The target is a DUF2624 domain-containing protein from Bacillaceae.

Target sequence: MNPIVAHMVNQKLNHLTPEELISLANQHNFPVTMQEATKVVHILRRYKINVNNATQRKTILQAIGQEVNQQKANMIAAMIDDYLNK

Starting minibinder sequence: MHLAEKLSEVFNELVNETAGRVSPDMTYEEAAALFDEWIAAAFKIIAERKEPELARYLRYLIPDSPELKKKTVDVVVKEKLKVKKEKEARGENN

The two are predicted to dock like this:
Amino acid sequence: MNPIVAHMVNQKLNHLTPEELISLANQHNFPVTMQEATKVVHILRRYKINVNNATQRKTILQAIGQEVNQQKANMIAAMIDDYLNK
Amino acid sequence: MHLAEKLSEVFNELVNETAGRVSPDMTYEEAAALFDEWIAAAFKIIAERKEPELARYLRYLIPDSPELKKKTVDVVVKEKLKVKKEKEARGENN
Repeated sequence: MNPIVAHMVNQKLNHLTPEELISLANQHNFPVTMQEATKVVHILRRYKINVNNATQRKTILQAIGQEVNQQKANMIAAMIDDYLNK
Repeated sequence: MHLAEKLSEVFNELVNETAGRVSPDMTYEEAAALFDEWIAAAFKIIAERKEPELARYLRYLIPDSPELKKKTVDVVVKEKLKVKKEKEARGENN
């Protein structure tokens, strides 16, 4: 991945707001509450996001499942992963 | 990854042509202007390729502040300095 593109993606994920995450979820017809979105954002803030780090991505996805909502976690993770990997 | 890979191909073409214009001494204003020039050229290439989904993806990624734009330009500065140091180690400079 071009270093500029990778940096812009990393920078966007590190500044993602709960409002933006809710907007993304609505685009996928999968509603997420403000409380859930806030928890996801707080998890993302723990890391210096690096989209090329597959171990970091797996750790983040697992944390979302454990700390936010187990039943919604796979869908939330898939939406974020779609932005990271598409 | 598909959209990010496509966008990477666009930026690879653009950045190589402007690498001589980046320096660690750039002001926020100078870096932001160069970044905006990269973005405008990228949108032109994307439009010529008729890829509106890629254009929407790029609009989403664009930072809102000169500070964030400069940090992005600084990535190119760091890569340029790394390449220069490698050439100097091989005695190709001069």

All structures and outcomes here are computed predictions rather than measurements, and real binding may differ.

## Trial 1: Position 8

Q: Ser8, in the binder's first helix, rests against target Met1 and Asn2 and hydrogen-bonds to the Asn2 backbone. How does Ser8→Ile change binding?

A: It is predicted to erode binding, and no reliable complex emerges. Isoleucine has no hydroxyl for the hydrogen bond, and its branched side chain may crowd the start of the target chain. The starting design remains the current lead.

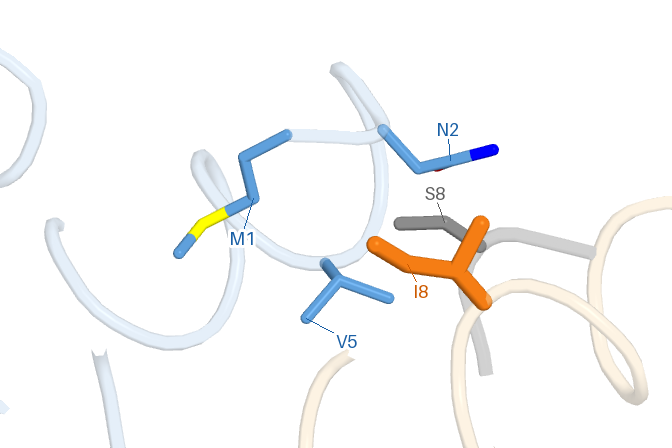
Ser8→Ile beside target Met1, Asn2 and Val5, with the old side chain in gray, the new one in orange and target residues in blue. Dashes in these pictures mark polar contacts in a single prediction; the discussion ignores those that don't recur across predictions.

## Trial 2: Position 71

Q: Lys71, in binder helix 4, only grazes target His7 and Gln11. Suppose Lys71→Tyr were introduced. What would happen to binding?

A: The prediction is little change at all. Tyrosine skims the same two residues, while binder Glu79 gains contact with target Pro3. Position 71 seems too peripheral for the ring to add much, and the replacement is not kept.

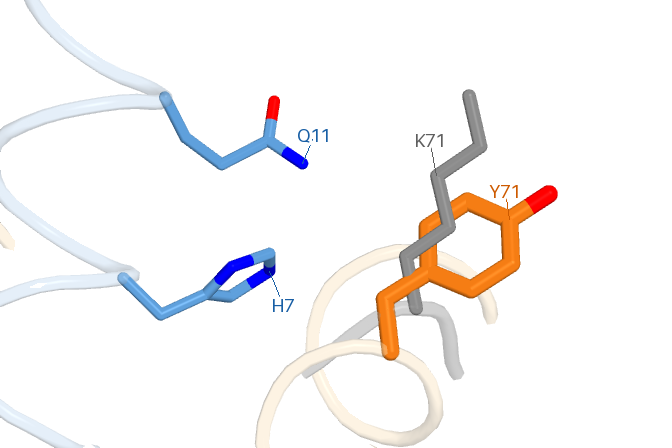
Lys71→Tyr with target His7 and Gln11.

## Trial 3: Positions 35, 61 and 71

Q: Binder Phe35 in helix 2 touches target Met8, binder Leu61 in helix 3 lies against target Met8 and Val9, and binder Lys71 brushes target His7 and Gln11. Can Phe35→Glu + Leu61→Phe + Lys71→His be regarded as beneficial for engaging the target?

A: No, the set is predicted to be detrimental and is dropped. The binder cannot be placed with confidence. A charge near the nonpolar methionine or a bulky ring at position 61 could be responsible, but their effects cannot be separated.

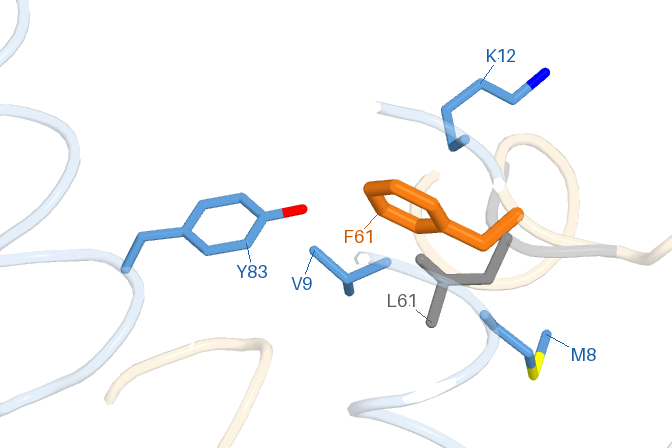
Leu61→Phe among target Met8, Val9, Lys12 and Tyr83.

## Trial 4: Position 61

Q: Consider binder Leu61 alone, with its contacts to target Met8 and Val9. How does Leu61→Trp change binding?

A: It erodes predicted binding, leaving the docking uncertain and the current lead in place. Tryptophan is also hydrophobic, so the likely trouble is shape: its large, rigid rings may not fit where leucine does.

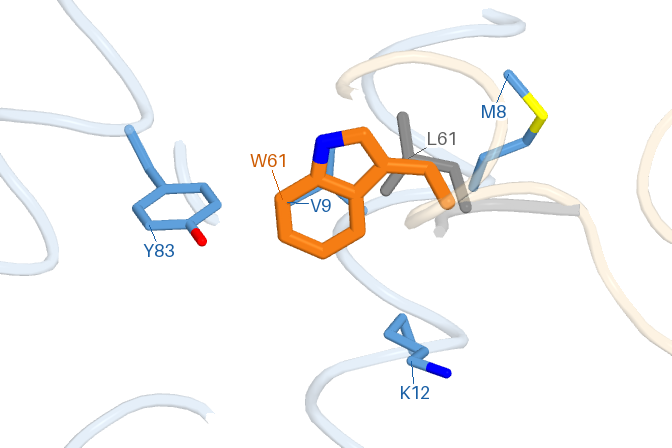
Leu61→Trp among target Met8, Val9, Lys12 and Tyr83.

## Trial 5: Positions 12, 61 and 63

Q: Binder Asn12 in helix 1 hydrogen-bonds to target Asn2, binder Leu61 covers target Met8 and Val9, and Pro63 in a binder loop grazes target Gln11. What would happen if Asn12→His + Leu61→Glu + Pro63→Gln were introduced?

A: Binding would be expected to weaken, so none is retained. No dependable bound arrangement appears. Burying glutamate against a nonpolar patch is a plausible cost, although the other replacements may contribute.

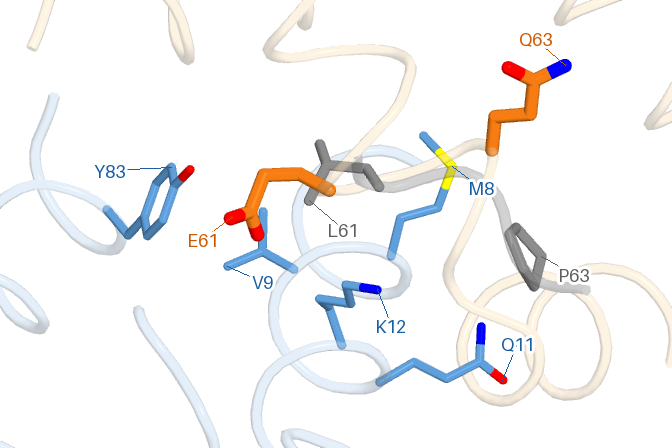
Leu61→Glu + Pro63→Gln, with the variant laid onto the earlier design's pose, beside target Met8, Val9, Gln11, Lys12 and Tyr83.

## Trial 6: Position 35

Q: The ring of binder Phe35 reaches from helix 2 to target Met8. Can Phe35→Val be regarded as beneficial?

A: No, it is predicted to be inconsequential. The shorter valine makes no consistent contact with the target, which suggests that the ring's contact is dispensable. The current lead keeps Phe35.

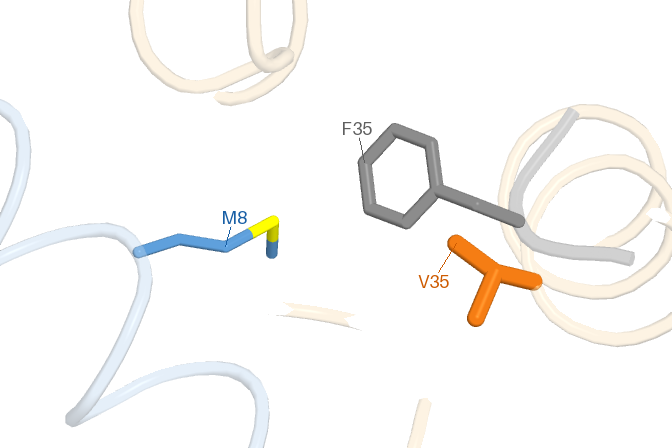
Phe35→Val with target Met8.

## Trial 7: Position 12

Q: The amide of binder Asn12 forms a hydrogen bond with target Asn2. Briefly, how does Asn12→Tyr affect binding?

A: It leaves predicted binding about as is and is not adopted. Tyrosine only brushes Asn2, binder Ser8 loses target Met1, and binder Trp38 loses target Ile4. The hydrogen bond apparently contributes little, perhaps because water can satisfy the same groups.

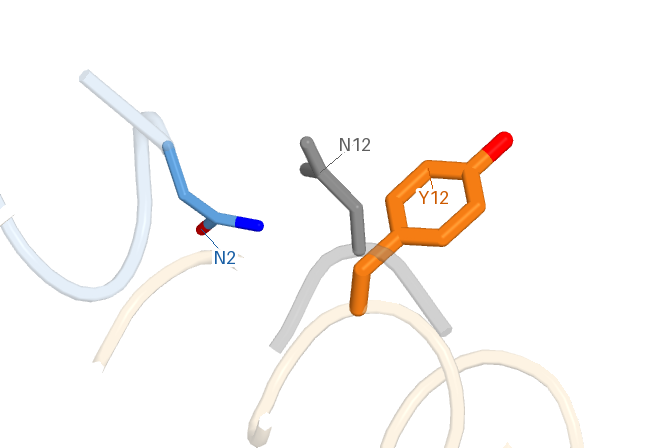
Asn12→Tyr with target Asn2.

## Trial 8: Position 68

Q: Leu68, in binder helix 4, leans on target Gln11. Suppose Leu68→Ser were introduced. How would binding respond?

A: Little change is expected. Serine hydrogen-bonds to Gln11 through both backbone and side chain. Binder Asp64 gains a salt bridge with target Lys12, and binder Val75 and Glu79 reach target Ile4 and Pro3, respectively. These additions may merely offset the lost leucine packing. The current lead stands.

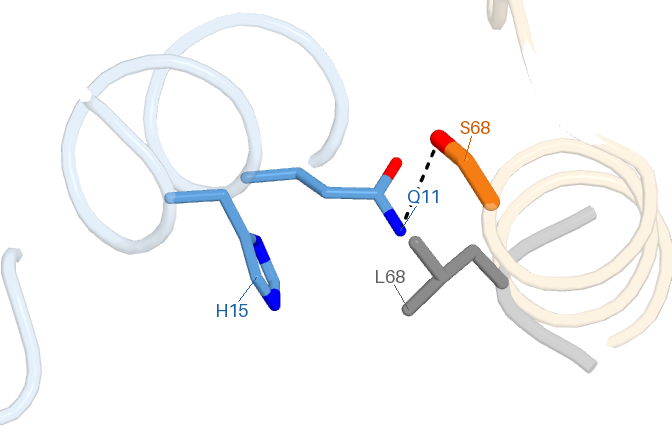
Leu68→Ser with target Gln11 and His15.

## Trial 9: Positions 1, 7 and 57

Q: The binder's terminal Met1 grazes target Lys86, its Leu7 in helix 1 meets target Val5, and its Tyr57 in helix 3 meets target Tyr83. Is Met1→Gln + Leu7→Phe + Tyr57→Asp beneficial for engagement?

A: No, it is modelled as detrimental and is set aside. The complex has no trustworthy geometry. Crowding at Val5 or a charge beside Tyr83 might explain this, but no single replacement can be blamed.

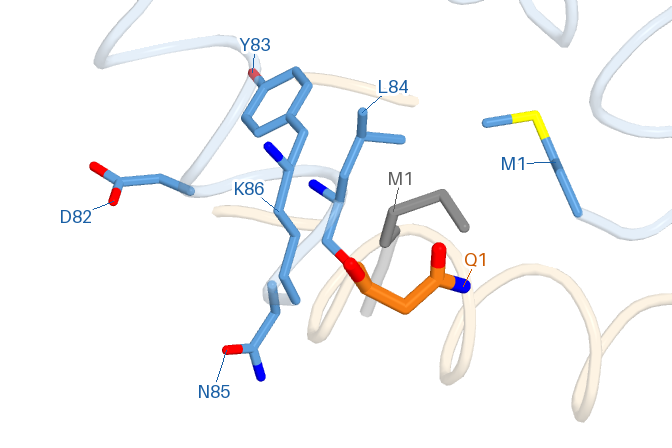
Binder Met1→Gln with target Met1, Asp82, Tyr83, Leu84, Asn85 and Lys86.

## Trial 10: Position 57

Q: Binder Tyr57 sits against another aromatic residue, target Tyr83. How does Tyr57→Glu alter binding?

A: Computed binding stays much the same. Glutamate hardly reaches Tyr83, and binder Tyr60 also loses that contact, but binder Leu3 and Ala4 now pack there. Their new contacts may compensate. The replacement is not carried forward.

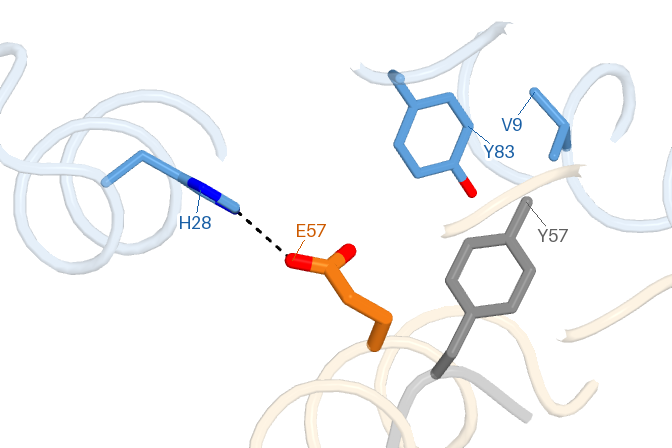
Tyr57→Glu with target Val9, His28 and Tyr83.

## Trial 11: Positions 3, 7 and 75

Q: Binder Leu3 in helix 1 touches target Lys86, and their backbones share a hydrogen bond. Binder Leu7 meets target Val5, and binder Val75 in helix 4 meets target Pro3 and His7. What would Leu3→Glu + Leu7→Tyr + Val75→Thr do to binding?

A: Predicted binding would weaken, with no convincing placement of the binder. All three put polar groups at nonpolar contacts, which may be costly. Both trials with a ring at position 7 fare worse, though neither isolates it. The current lead is unchanged.

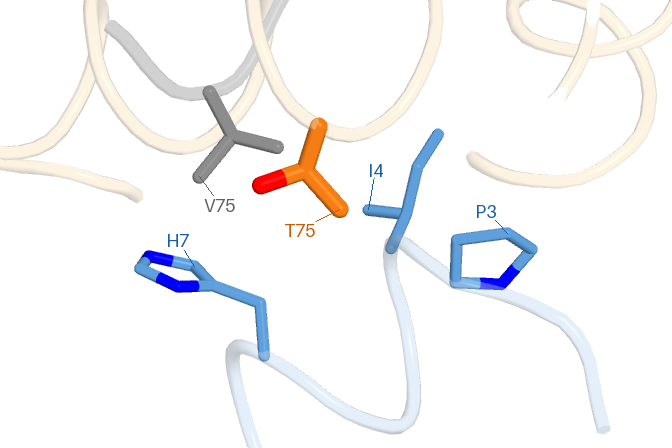
Val75→Thr with target Pro3, Ile4 and His7.

## Trial 12: Positions 2, 60 and 62

Q: His2, in the binder's opening loop, touches target Lys86 and bonds to it backbone to backbone. Binder Tyr60 in helix 3 lies against target Lys12 and Tyr83, with a backbone hydrogen bond to Lys12. Ile62, in a binder loop, has no lasting target contact. Can His2→Ser + Tyr60→Phe + Ile62→Leu be regarded as beneficial?

A: Yes, the predicted benefit is large, and this variant becomes the current lead. Ser2 hydrogen-bonds to the backbone of target Asn85 and still touches Lys86. Phe60 keeps the tyrosine's contacts and adds target Leu16, while Leu62 brushes target Met8 and Lys12.

Elsewhere, binder Asp64 forms a salt bridge with target Lys12 but also nears the like charge of target Glu20. Binder Val75 gains target Ile4, and binder Phe35 loses target Met8. Removing the tyrosine hydroxyl may suit the nonpolar surface near Leu16, and serine may secure the target's tail, but the credit belongs to the set.

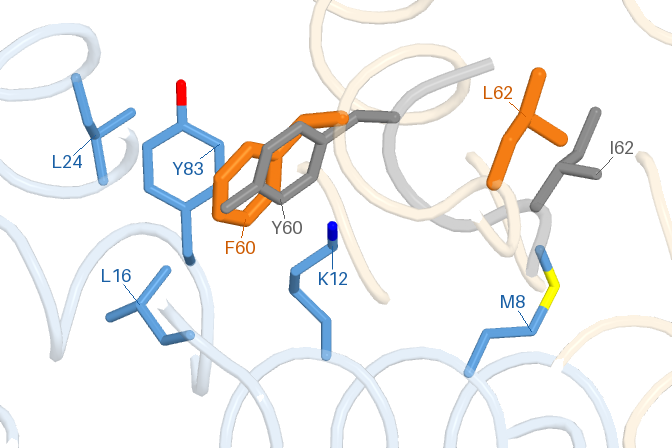
Tyr60→Phe + Ile62→Leu with target Met8, Lys12, Leu16, Leu24 and Tyr83.

## Trial 13: Positions 4, 60 and 68

Q: Binder Ala4 in helix 1 grazes target Met1, Val5 and Leu84. Binder Phe60 contacts target Lys12, Leu16 and Tyr83, and binder Leu68 contacts target Gln11 and His15. How does Ala4→Asp + Phe60→Tyr + Leu68→Arg change binding?

A: It is computed to erode binding and is not kept. Asp4 touches target Met1, Tyr83 and Leu84 and hydrogen-bonds to the Leu84 and Asn85 backbones. Binder Arg68 and Asp64 gain hydrogen bonds to His15. However, Tyr60 loses Leu16 and Tyr83, and binder Ser8 loses target Met1. The added bonds may not repay the lost packing and the cost of stripping water from charged groups.

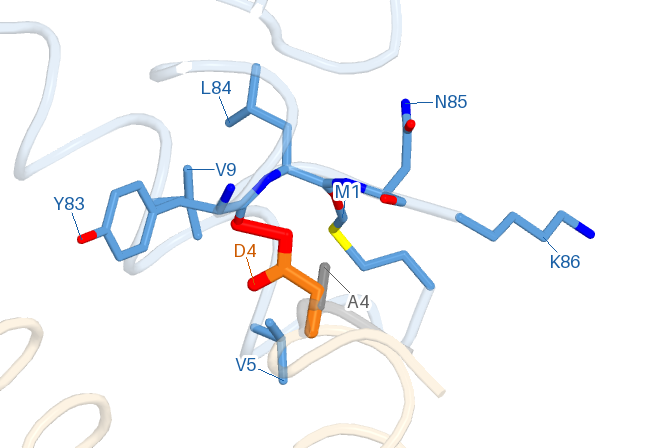
Ala4→Asp with target Met1, Val5, Val9, Tyr83, Leu84, Asn85 and Lys86.

## Trial 14: Position 79

Q: Glu79, in binder helix 4, rests on target Pro3 and Ile4. Suppose Glu79→His were introduced. What would follow for binding?

A: It would be expected to weaken, so Glu79 stays. Histidine touches the same pair, while binder Leu61 loses a contact with target Lys12. The local contacts do not explain the decline.

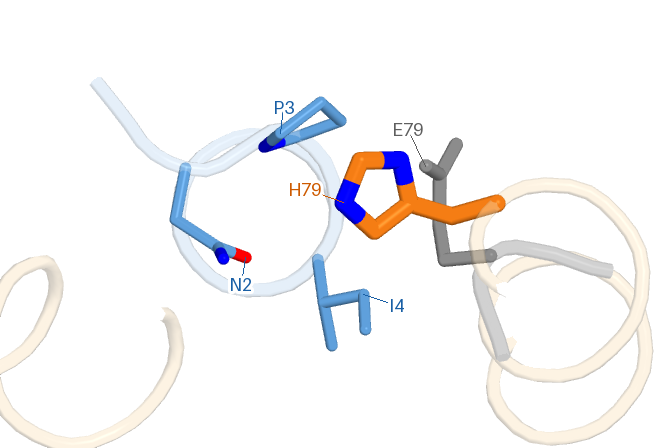
Glu79→His with target Asn2, Pro3 and Ile4.

## Trial 15: Position 38

Q: Trp38, in binder helix 2, presses against target Ile4. Can Trp38→Phe be considered beneficial for engagement?

A: Yes, it is predicted to be beneficial and joins the current lead. Phenylalanine touches Ile4 only lightly. Binder Ser2 gains contacts with target Leu84 and Asn85, including a hydrogen bond to the Leu84 backbone, while binder Leu61 loses target Lys12. The smaller ring may let the whole binder settle differently, since the gains lie away from the replacement.

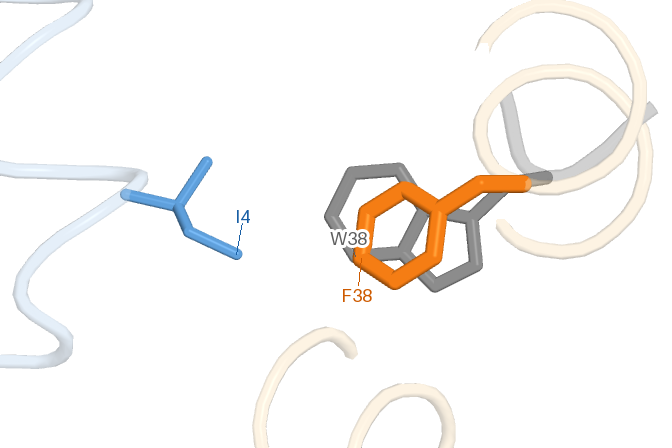
Trp38→Phe with target Ile4.

## Trial 16: Position 57

Q: Binder Tyr57 still lies against target Tyr83. What does Tyr57→Phe do to binding?

A: It boosts predicted binding and is carried into the current lead. The ring keeps its contact, and binder Leu3 gains a backbone-to-backbone hydrogen bond with Tyr83. Shedding the hydroxyl may allow a better fit. Since glutamate is tolerated here in the starting design, the ring looks like a refinement rather than a requirement.

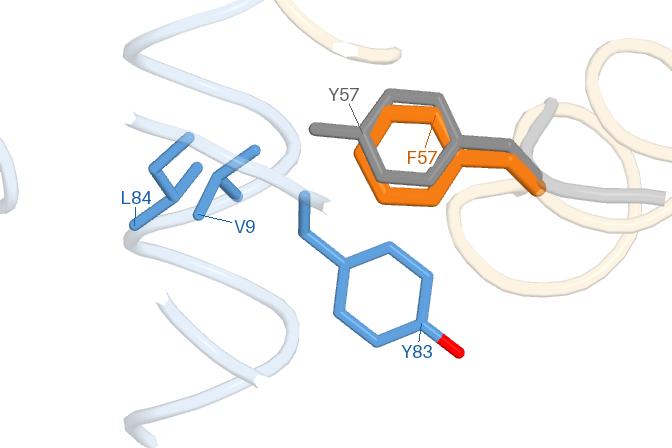
Tyr57→Phe with target Val9, Tyr83 and Leu84.

## Trial 17: Position 58

Q: Leu58, in binder helix 3, makes only glancing contact with target Met8. What would happen to binding with Leu58→Gln?

A: Modelled binding would weaken, so leucine is retained. Glutamine has no persistent target contact. Binder Phe35 regains Met8, but binder Leu3 loses a backbone bond to target Asp82, binder Ser8 loses target Met1, and binder Asp64 loses its salt bridge to target Lys12. Such scattered losses suggest that leucine helps hold the binder's helices in position.

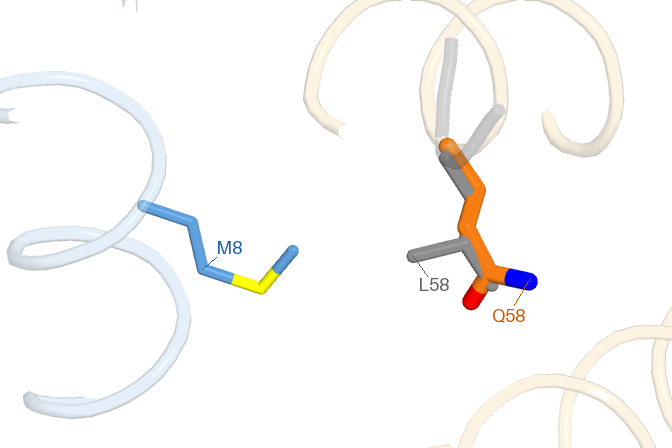
Leu58→Gln with target Met8.

## Trial 18: Position 76

Q: Val76, in binder helix 4, sits against target Ile4. Can Val76→Asn be regarded as beneficial?

A: No, it is predicted to be severely detrimental, and the current lead stands. Asparagine makes no stable target contact. Binder Asp64 loses its salt bridge to target Lys12, and binder Leu68 loses both packing and a backbone hydrogen bond with target Gln11. A polar amide probably suits this hydrophobic spot poorly and may unsettle helix 4.

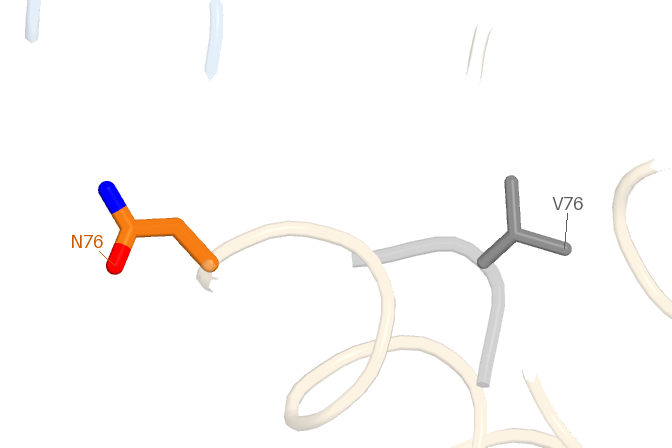
Val76→Asn, with the old binder laid onto the new pose and no target residue close enough to be drawn.

## Trial 19: Position 72

Q: Thr72, in binder helix 4, hydrogen-bonds to target His7 and Gln11 and touches target His7 and Met8. How does Thr72→Ser change binding?

A: It leaves expected binding essentially as is. Serine preserves both hydrogen bonds but gives up the packing, suggesting that threonine's methyl group adds little. The current lead keeps Thr72.

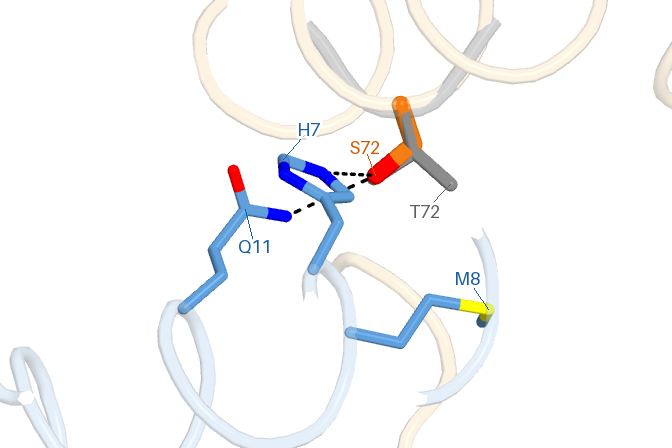
Thr72→Ser with target His7, Met8 and Gln11.

## What the target wants from a binder

The best design overall is the variant from trial 16, carrying His2→Ser + Trp38→Phe + Tyr57→Phe + Tyr60→Phe + Ile62→Leu. Its predicted binding is far better than that of the starting design, and its interface is modelled with confidence.

Final sequence: MSLAEKLSEVFNELVNETAGRVSPDMTYEEAAALFDEFIAAAFKIIAERKEPELARFLRFLLPDSPELKKKTVDVVVKEKLKVKKEKEARGENN

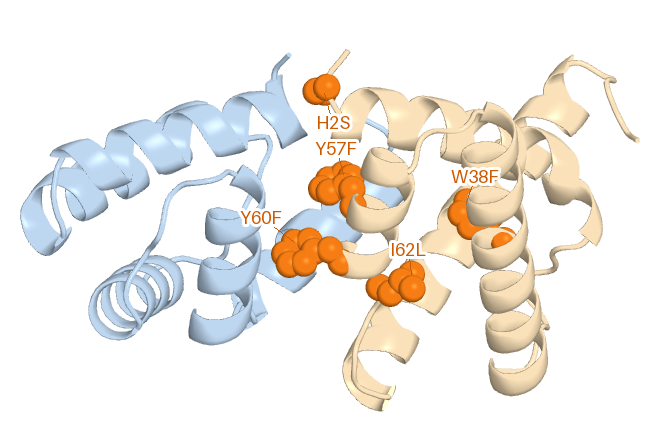
The final complex, with the target in pale blue, the binder in pale orange and side chains that differ from the start as orange spheres.

The predictions favor well-fitted nonpolar side chains over target Ile4, Val5, Met8 and Val9. Binder Leu7, Phe11, Leu61, Val75 and Val76 cover this patch, and single replacements give the clearest support for Leu61 and Val76. Phenylalanine is preferred to tryptophan at binder position 38 and to tyrosine at 57. Binder Phe60, which finally lies against target Lys12, Leu16 and Leu24, is favored as part of a set with Ser2 and Leu62.

Around that patch, the predictions favor small hydrogen-bonding residues: binder Ser8 at target Asn2, binder Ser2 at the target's tail, and threonine or serine at binder position 72 facing target His7 and Gln11. They also favor keeping binder Leu58 and Glu79, while binder positions 12, 35, 68 and 71 each tolerate the single replacement tried.

The replacements to avoid, by these predictions, are isoleucine at binder position 8, tryptophan at 61, histidine at 79, and polar amides at 58 and especially 76. Extra hydrogen bonds alone do not reliably improve predicted binding when nonpolar packing is lost along the way.